# Reshaping a nanobody against a Rha family transcriptional regulator

A lysine sits in a short loop just beyond a helix, offering a positive charge, a long hydrocarbon stem and nearby backbone to hydrogen-bond with. It belongs to the target, a Rha family transcriptional regulator from Pseudomonadaceae, possibly a single domain of it. The structures and binding effects described here, however plausible, were computed and never measured.

Target: MEQVHRAIHEAVLEAGPKQLAHLMGMSHTALLNRSNPNDDSHRLNLEQFLQILVHSKNVEPLEHLANTLGYALVPQARPASKNLIEALVHLAAEYGDVSRLVHDALADGRVSPFEKANIQKEIGHVRQSLLVLEESVKAA

Starting nanobody: EVQLQASGGGLVQAGGSLRLSCAASRSISDFILVGWYRQAPGKQRELVASIILEWTKTYPDSVKGRFAISRDNAENTVYLQMNSLKPEDTAVYYCNTMDYRRRDFWGQGTQVTVSS

Modelled complex:
């Protein structure tokens, strides 16, 4: 927990405590006191902790907290949404590309290492297109 | 790229109400944070209201109980209902969003003037 408290303090200092306090809607003094690792009488609540992570654009306090509990923090892919029809059409096109690559590879009787790599790459494009479609459904 | 269009400002007498709107060019479900900030002449931009993760609302004490932020995902619009307005609420009001990669987007401000 000491590393977490120091990481919070450093995130506040690096973001600029005055500016961060204005972004969070709290006083400069209160922010400094509550983010001070040596101040037992002033503590951040959960919402203030979240606001520091978001506004400082620094997730190191969360990463240290996860590491303390035996977990690693892994960034998630979250692509921007698109028009729902556009997302669907793009997914269909990418799926068609996979089908074509597989068909062409099997026409030669064997799937070469180069063809395997290309098929896997195109599978990755399908996966990305599915994520875009998923976000686009949420946005509709 | 995101464009934010703030509207609904104007001149109002103390004790009155205004509703600000911020229309986004992209779905507001794409954003971890939506919010309203204000800046009076010679002062730093300060938080007025924010929503983080669609439900964590934050207000400074100066507006708590008088202002309410809301979002309408179907209309891609963020609202600020401002009640019991005071002359000290006079400022340019800016809407702001932040995506999940922590990129900030700011709208053009809308002027709110509260006369005594």
């Amino acid at each position: 927990m000491e590393q977490v408290h120091r990481a919070i303090h450093e995130a506040v200092l690096e973001a600029g405590p005055k500016q961060l306090a204005h972004l969070m809607g709290m006083s400069h003094t209160a922010l400094l006191n509550r983010s001070n690792p040596n101040d037992d009488s002033h503590r951040l609540n959960l919402e203030q902790f979240l606001q520091i992570l978001v506004h400082s654009k620094n997730v190191e306090p969360l990463e240290h907290l996860a590491n303390t509990l035996g977990y690693a923090l892994v960034p998630q892919a979250r692509p921007a949404s698109k028009n729902l029809i556009e997302a669907l059409v793009h997914l269909a096109a990418e799926y068609g590309d996979v089908s074509r690559l597989v068909h062409d590879a099997l026409a030669d009787g064997r799937v070469s290492p180069f063809e395997k790599a290309n098929i896997q790459k195109e599978i990755g494009h399908v996966r990305q297109s599915l994520l875009v479609l998923e976000e686009s459904v949420k946005a509709a | 790229e995101v464009q934010l269009q703030a509207s609904g400002g104007g001149l109002v007498q103390a004790g009155g109400s205004l509703r600000l709107s911020c229309a986004a060019s992209r779905s507001i479900s794409d954003f971890i944070l939506v919010g309203w900030y204000r800046q009076a002449p010679g002062k730093q931009r300060e938080l007025v209201a924010s929503i983080i993760l669609e439900w964590t609302k934050t207000y400074p004490d100066s507006v708590k109980g008088r202002f309410a932020i809301s979002r309408d995902n179907a209309e891609n619009t963020v609202y600020l209902q401002m009640n019991s307005l005071k002359p000290e609420d006079t400022a340019v009001y800016y809407c702001n969003t932040m995506d999940y990669r922590r990129r900030d987007f700011w709208g053009q401000g809308t002027q709110v003037t509260v006369s005594s």

Numbering is sequential along each chain rather than by antibody convention, and all mutations were in the nanobody. Initially its CDR2 covered the target helix bearing Glu47, Leu50, Gln51 and Val54, its CDR3 reached that lysine, Lys57, and its framework rested against target residues 22 to 25.

## 1. L33V, S50P, I52Q, D104E

Together these mutations weakened the modelled interaction, and no reliable pose emerged. Binder Leu33 had touched the target's Val54, and Ile52 its Leu50, Gln51 and Val54. Shrinking one and making the other polar may have spoiled that packing, though the proline or the lengthened acid could also be responsible.

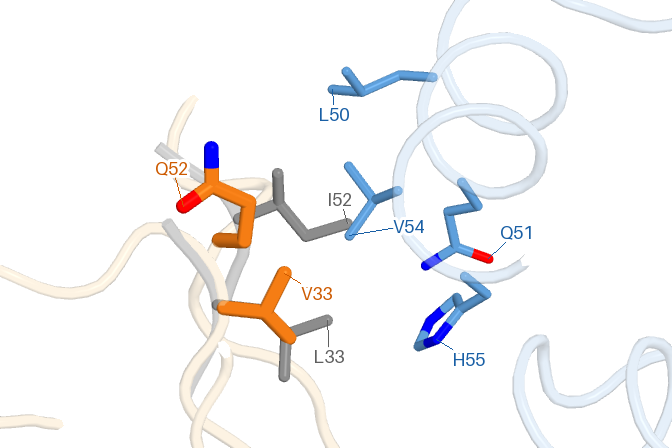
I52Q and L33V on the earlier pose, with old side chains gray, new ones orange, and target Leu50, Gln51, Val54 and His55 blue. Dashes in these pictures mark polar contacts in a single prediction; the discussion ignores those that don't recur across predictions.

## 2. R102Q

The calculation was indifferent, so the starting design remained the running best. Glutamine lay against the target's Lys57 as arginine had, suggesting that this CDR3 contact did not need a positive charge.

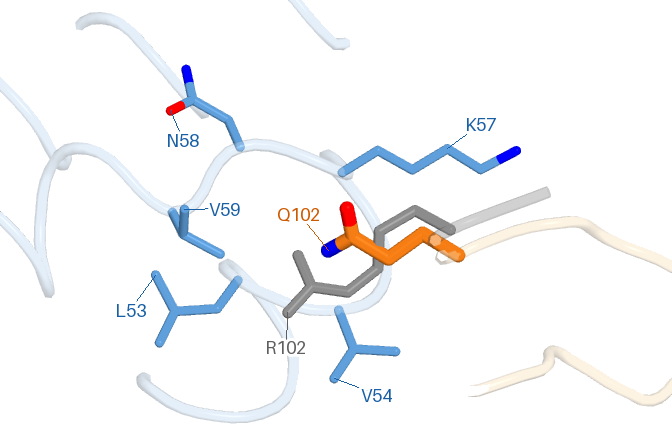
R102Q beside target Val54, Lys57 and Val59.

## 3. D30L

This design was predicted to bind more weakly and had no dependable pose. In CDR1, Asp30 had hydrogen-bonded to the target's Ser81, including its backbone. Leucine's side chain cannot do that, which probably outweighed any relief from removing an acid near target Glu135.

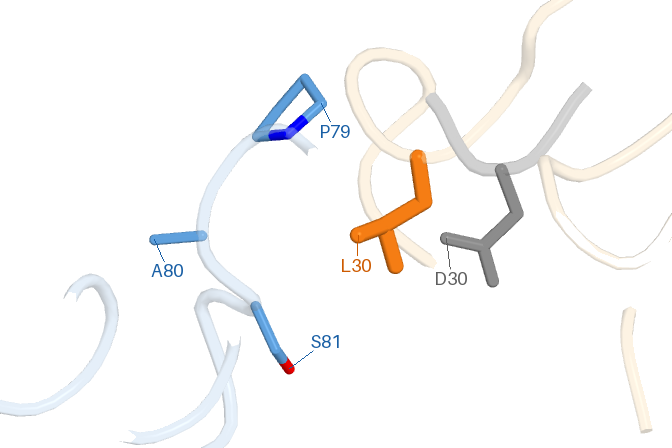
D30L near target Pro79, Ala80 and Ser81.

## 4. T56L

Predicted binding hardly moved, and the mutation was not kept. Leucine rested on the target's Glu47 just as threonine had in CDR2, finding no new partner, while binder Leu47, Thr58 and Pro60 lost some packing.

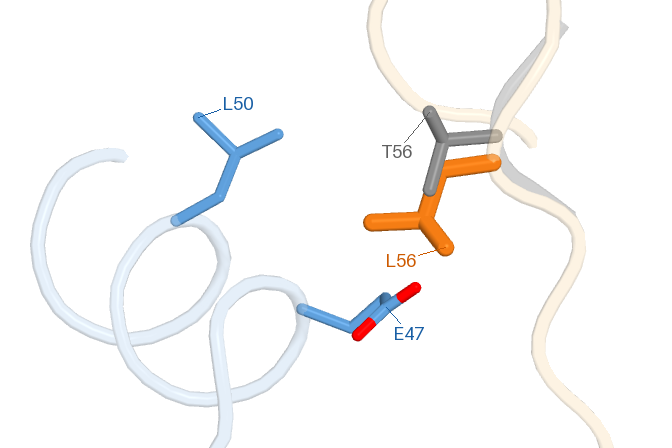
T56L beside target Glu47 and Leu50.

## 5. D30G, W55I, Y100L, R102G

The calculation disfavored this combination and could not place it with confidence. Glycines removed the side chains that had met target Ser81 and Lys57, and leucine replaced the ring lying on target Arg78. Binder Trp55 had lacked a steady partner, so the other changes seem likelier causes.

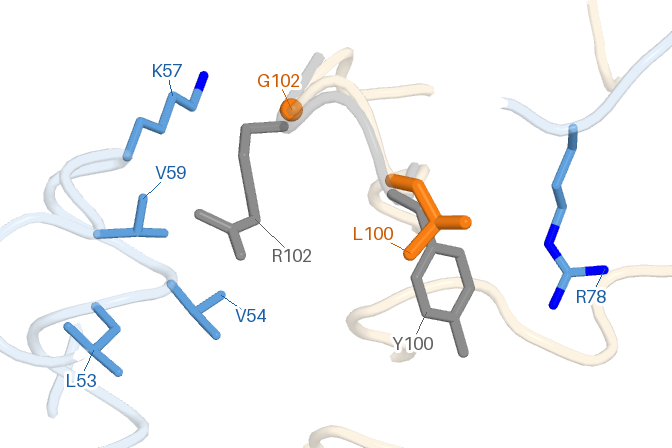
R102G and Y100L with target Lys57, Val59 and Arg78.

## 6. S27F, D30S, T58A, Y100F

The modelled interaction got weaker, leaving the pose uncertain. Alanine removed binder Thr58's hydrogen bond to target Gln51, and serine shortened the side chain reaching target Ser81. Either might have mattered, as might the added bulk at binder position 27 or the lost hydroxyl at 100.

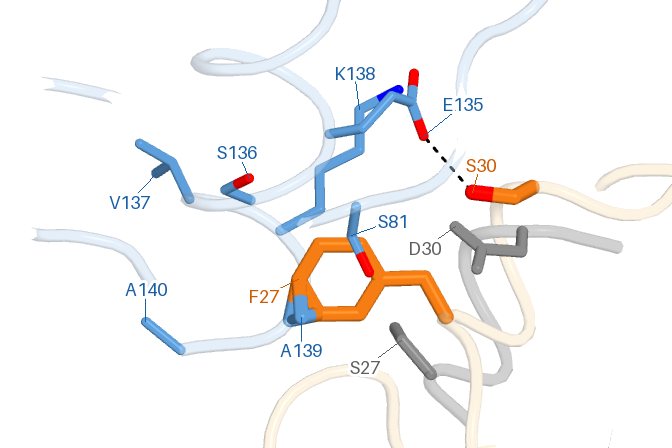
S27F and D30S near target Ser81, Glu135 and Ala139.

## 7. D104N

The design came out level with the running best in the calculation and was set aside. Binder Asp104 had formed a salt bridge with target Lys57, which the neutral asparagine only grazed. A new hydrogen bond from binder Tyr100 to target Arg78 may have compensated.

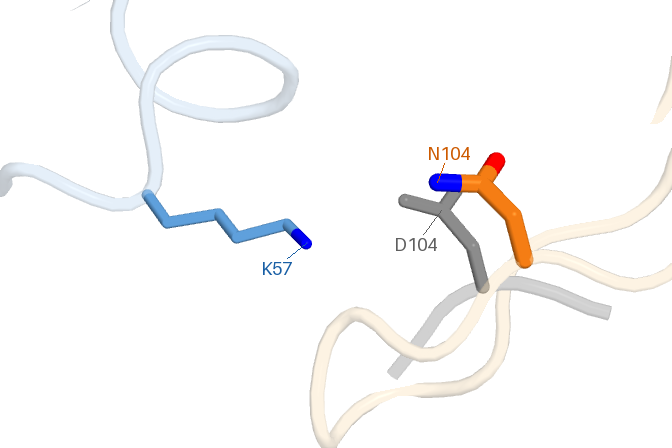
D104N beside target Lys57.

## 8. I32R, I52T, T58I, R102L

Weaker binding was predicted, with no settled pose. Threonine offered the target helix less nonpolar surface than binder Ile52, isoleucine could not keep Thr58's hydrogen bond to target Gln51, and Arg32 put a charge where the binder had brushed target Val54. Their effects could not be separated from that of R102L.

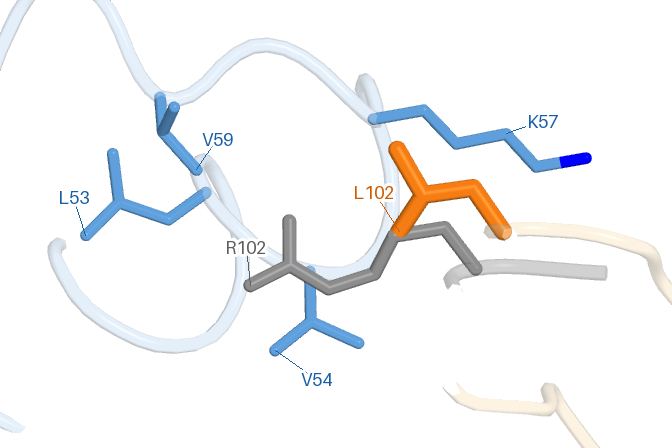
R102L on the earlier pose, near target Val54, Lys57 and Val59.

## 9. D30G, I32M, Y100V, R102K

These mutations were disfavored by the calculation, and the pose was unresolved. Methionine and lysine were fairly conservative, but valine removed the ring against target Arg78, and glycine the side chain meeting target Ser81. Every replacement of binder Asp30 so far had accompanied a loss, suggesting that it steadied the starting pose.

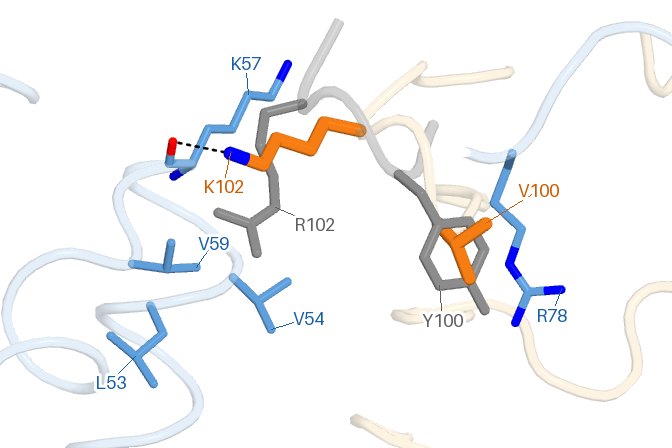
R102K and Y100V with target Lys57, Val59 and Arg78.

## 10. T56I, M98R, Y100Q, R101N

The modelled interaction got stronger, and this design became the running best. Binder Ile56 spanned target Glu47, Leu50 and Gln51, where threonine had reached only Glu47. Met98 had rested on target Val54; Arg98 hydrogen-bonded to that residue's backbone and lay along Lys57 despite their like charges. Binder Gln100 had no steady partner, and Asn101 just brushed target Ala77.

The pose shifted, bringing more of CDR2 onto the helix while breaking the hydrogen bonds from binder Asp30 and Tyr37 to target Ser81 and Leu23. Asp30's bonds were evidently dispensable in this arrangement. No single mutation could be credited.

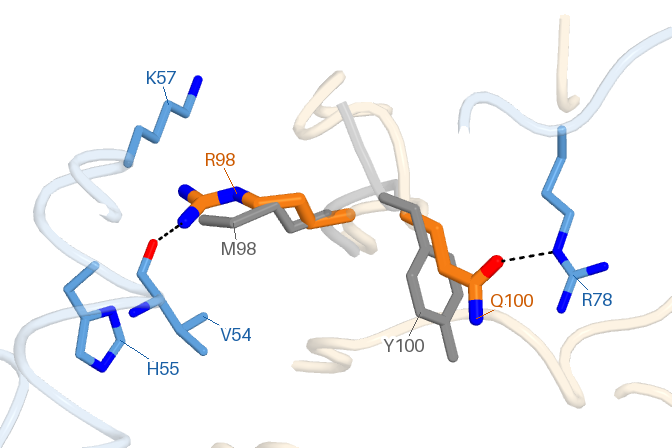
M98R and Y100Q with target Val54, His55, Lys57 and Arg78.

## 11. L33T, R98D, Q100D, N101I

This design was predicted to bind far more weakly, and no trustworthy pose was found. Acids might seem suited to the target's Lys57 and Arg78, but aspartate cannot donate hydrogen bonds to backbone carbonyls as Arg98 could. Threonine at binder position 33 also offered target Val54 less nonpolar surface. Both are plausible contributors.

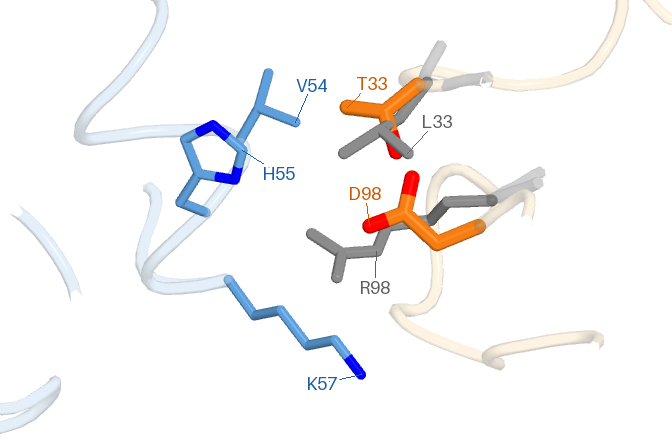
R98D and L33T on the earlier pose, beside target Val54, His55 and Lys57.

## 12. I32L, L33R, I56F, D104E

The modelled interaction became much weaker, without a credible pose. Binder Ile32 and Leu33 had both packed against target Val54, a poor neighbor for arginine's charge. Phenylalanine may also have crowded the helix where Ile56 fitted, and glutamate may have disturbed the salt bridge to target Lys57.

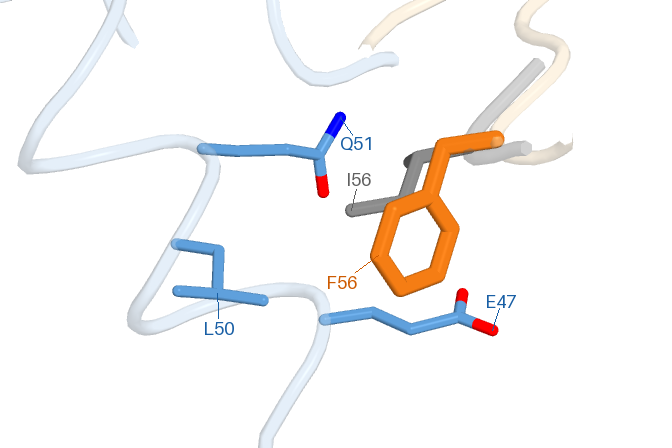
I56F on the earlier pose, against target Glu47, Leu50 and Gln51.

## 13. R102F

The calculation favored this mutation, and it joined the running best. In the shifted pose, binder Arg102 had packed against and hydrogen-bonded to target Lys57. Phenylalanine gave up those bonds but kept the packing and reached target Val59. Since glutamine had made no difference in the earlier pose, the gain probably came from the ring's nonpolar surface more than from removing a charge.

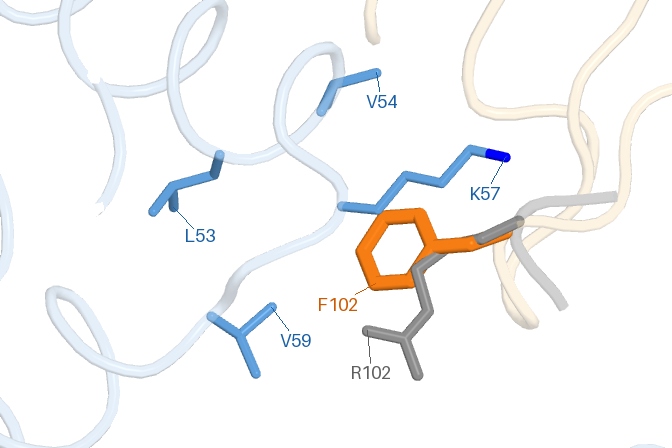
R102F beside target Leu53, Lys57 and Val59.

## 14. I52V, W55D

Tighter binding was predicted, and both mutations were carried forward. Binder Val52 kept isoleucine's contacts with target Gln51, Val54 and His55, whereas Asp55 lost tryptophan's contact with target Leu50. Binder Leu33 switched from target Val54 to His55, and Arg98 gained a hydrogen bond to the His55 backbone. Smaller side chains may have let the binder settle better, though neither was tested alone.

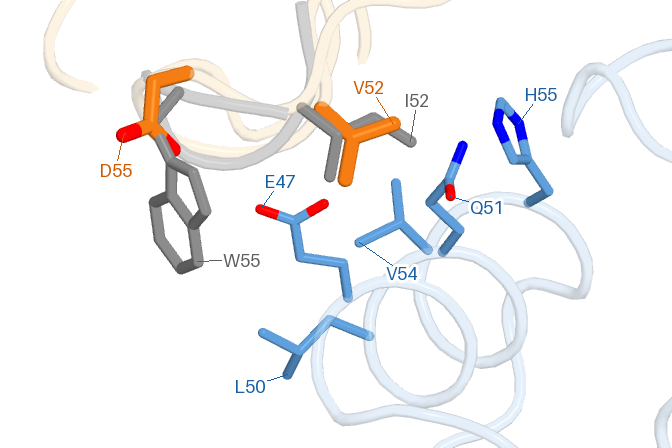
I52V and W55D with target Leu50, Gln51, Val54 and His55.

## 15. R98Y

The calculation strongly disfavored this mutation, and the running best stood. Tyrosine packed on target Val54 and His55 and hydrogen-bonded to the latter, but lost arginine's bonds to their backbone and its contact with Lys57. New framework hydrogen bonds to target His22 and Leu23 did not make up the difference. Arginine probably caps the helix end, where exposed carbonyls welcome a positively charged donor.

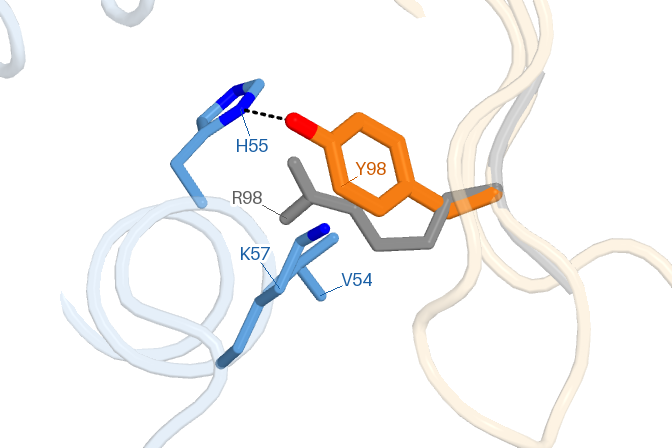
R98Y with the old binder laid onto the new pose, near target Val54, His55 and Lys57.

## What the target wants

Design 14 was the best overall, carrying I52V, W55D, T56I, M98R, Y100Q, R101N and R102F. It was predicted to bind far more tightly than the start, with moderate confidence in the interface.

Final nanobody: EVQLQASGGGLVQAGGSLRLSCAASRSISDFILVGWYRQAPGKQRELVASIVLEDIKTYPDSVKGRFAISRDNAENTVYLQMNSLKPEDTAVYYCNTRDQNFRDFWGQGTQVTVSS

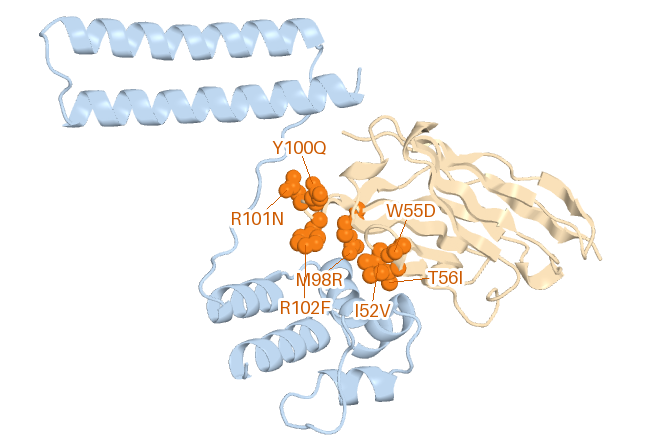
The final complex, target pale blue and binder pale orange, with side chains changed from the start as orange spheres.

The predictions favor aliphatic side chains at binder positions 32, 33, 52, 53 and 56, covering the target helix from Glu47 to His55. Single mutations most clearly support Arg98, bonded to the target's Val54 and His55 backbone, and Phe102, against its Lys57 and Val59.

Around these, binder Thr58 and Gln100 hydrogen-bonded to target Gln51 and Arg78, and framework Tyr37 and Leu47 covered target Leu23. Binder Asp104 paired with target Lys57, although that salt bridge was expendable in the starting pose.

The calculations argue against trading away Arg98, even for a well-packed ring. More tentatively, since those mutations came in groups, they discourage polar or charged residues at binder positions 32, 33 and 52, an aromatic at 56, and losing the hydroxyl at 58.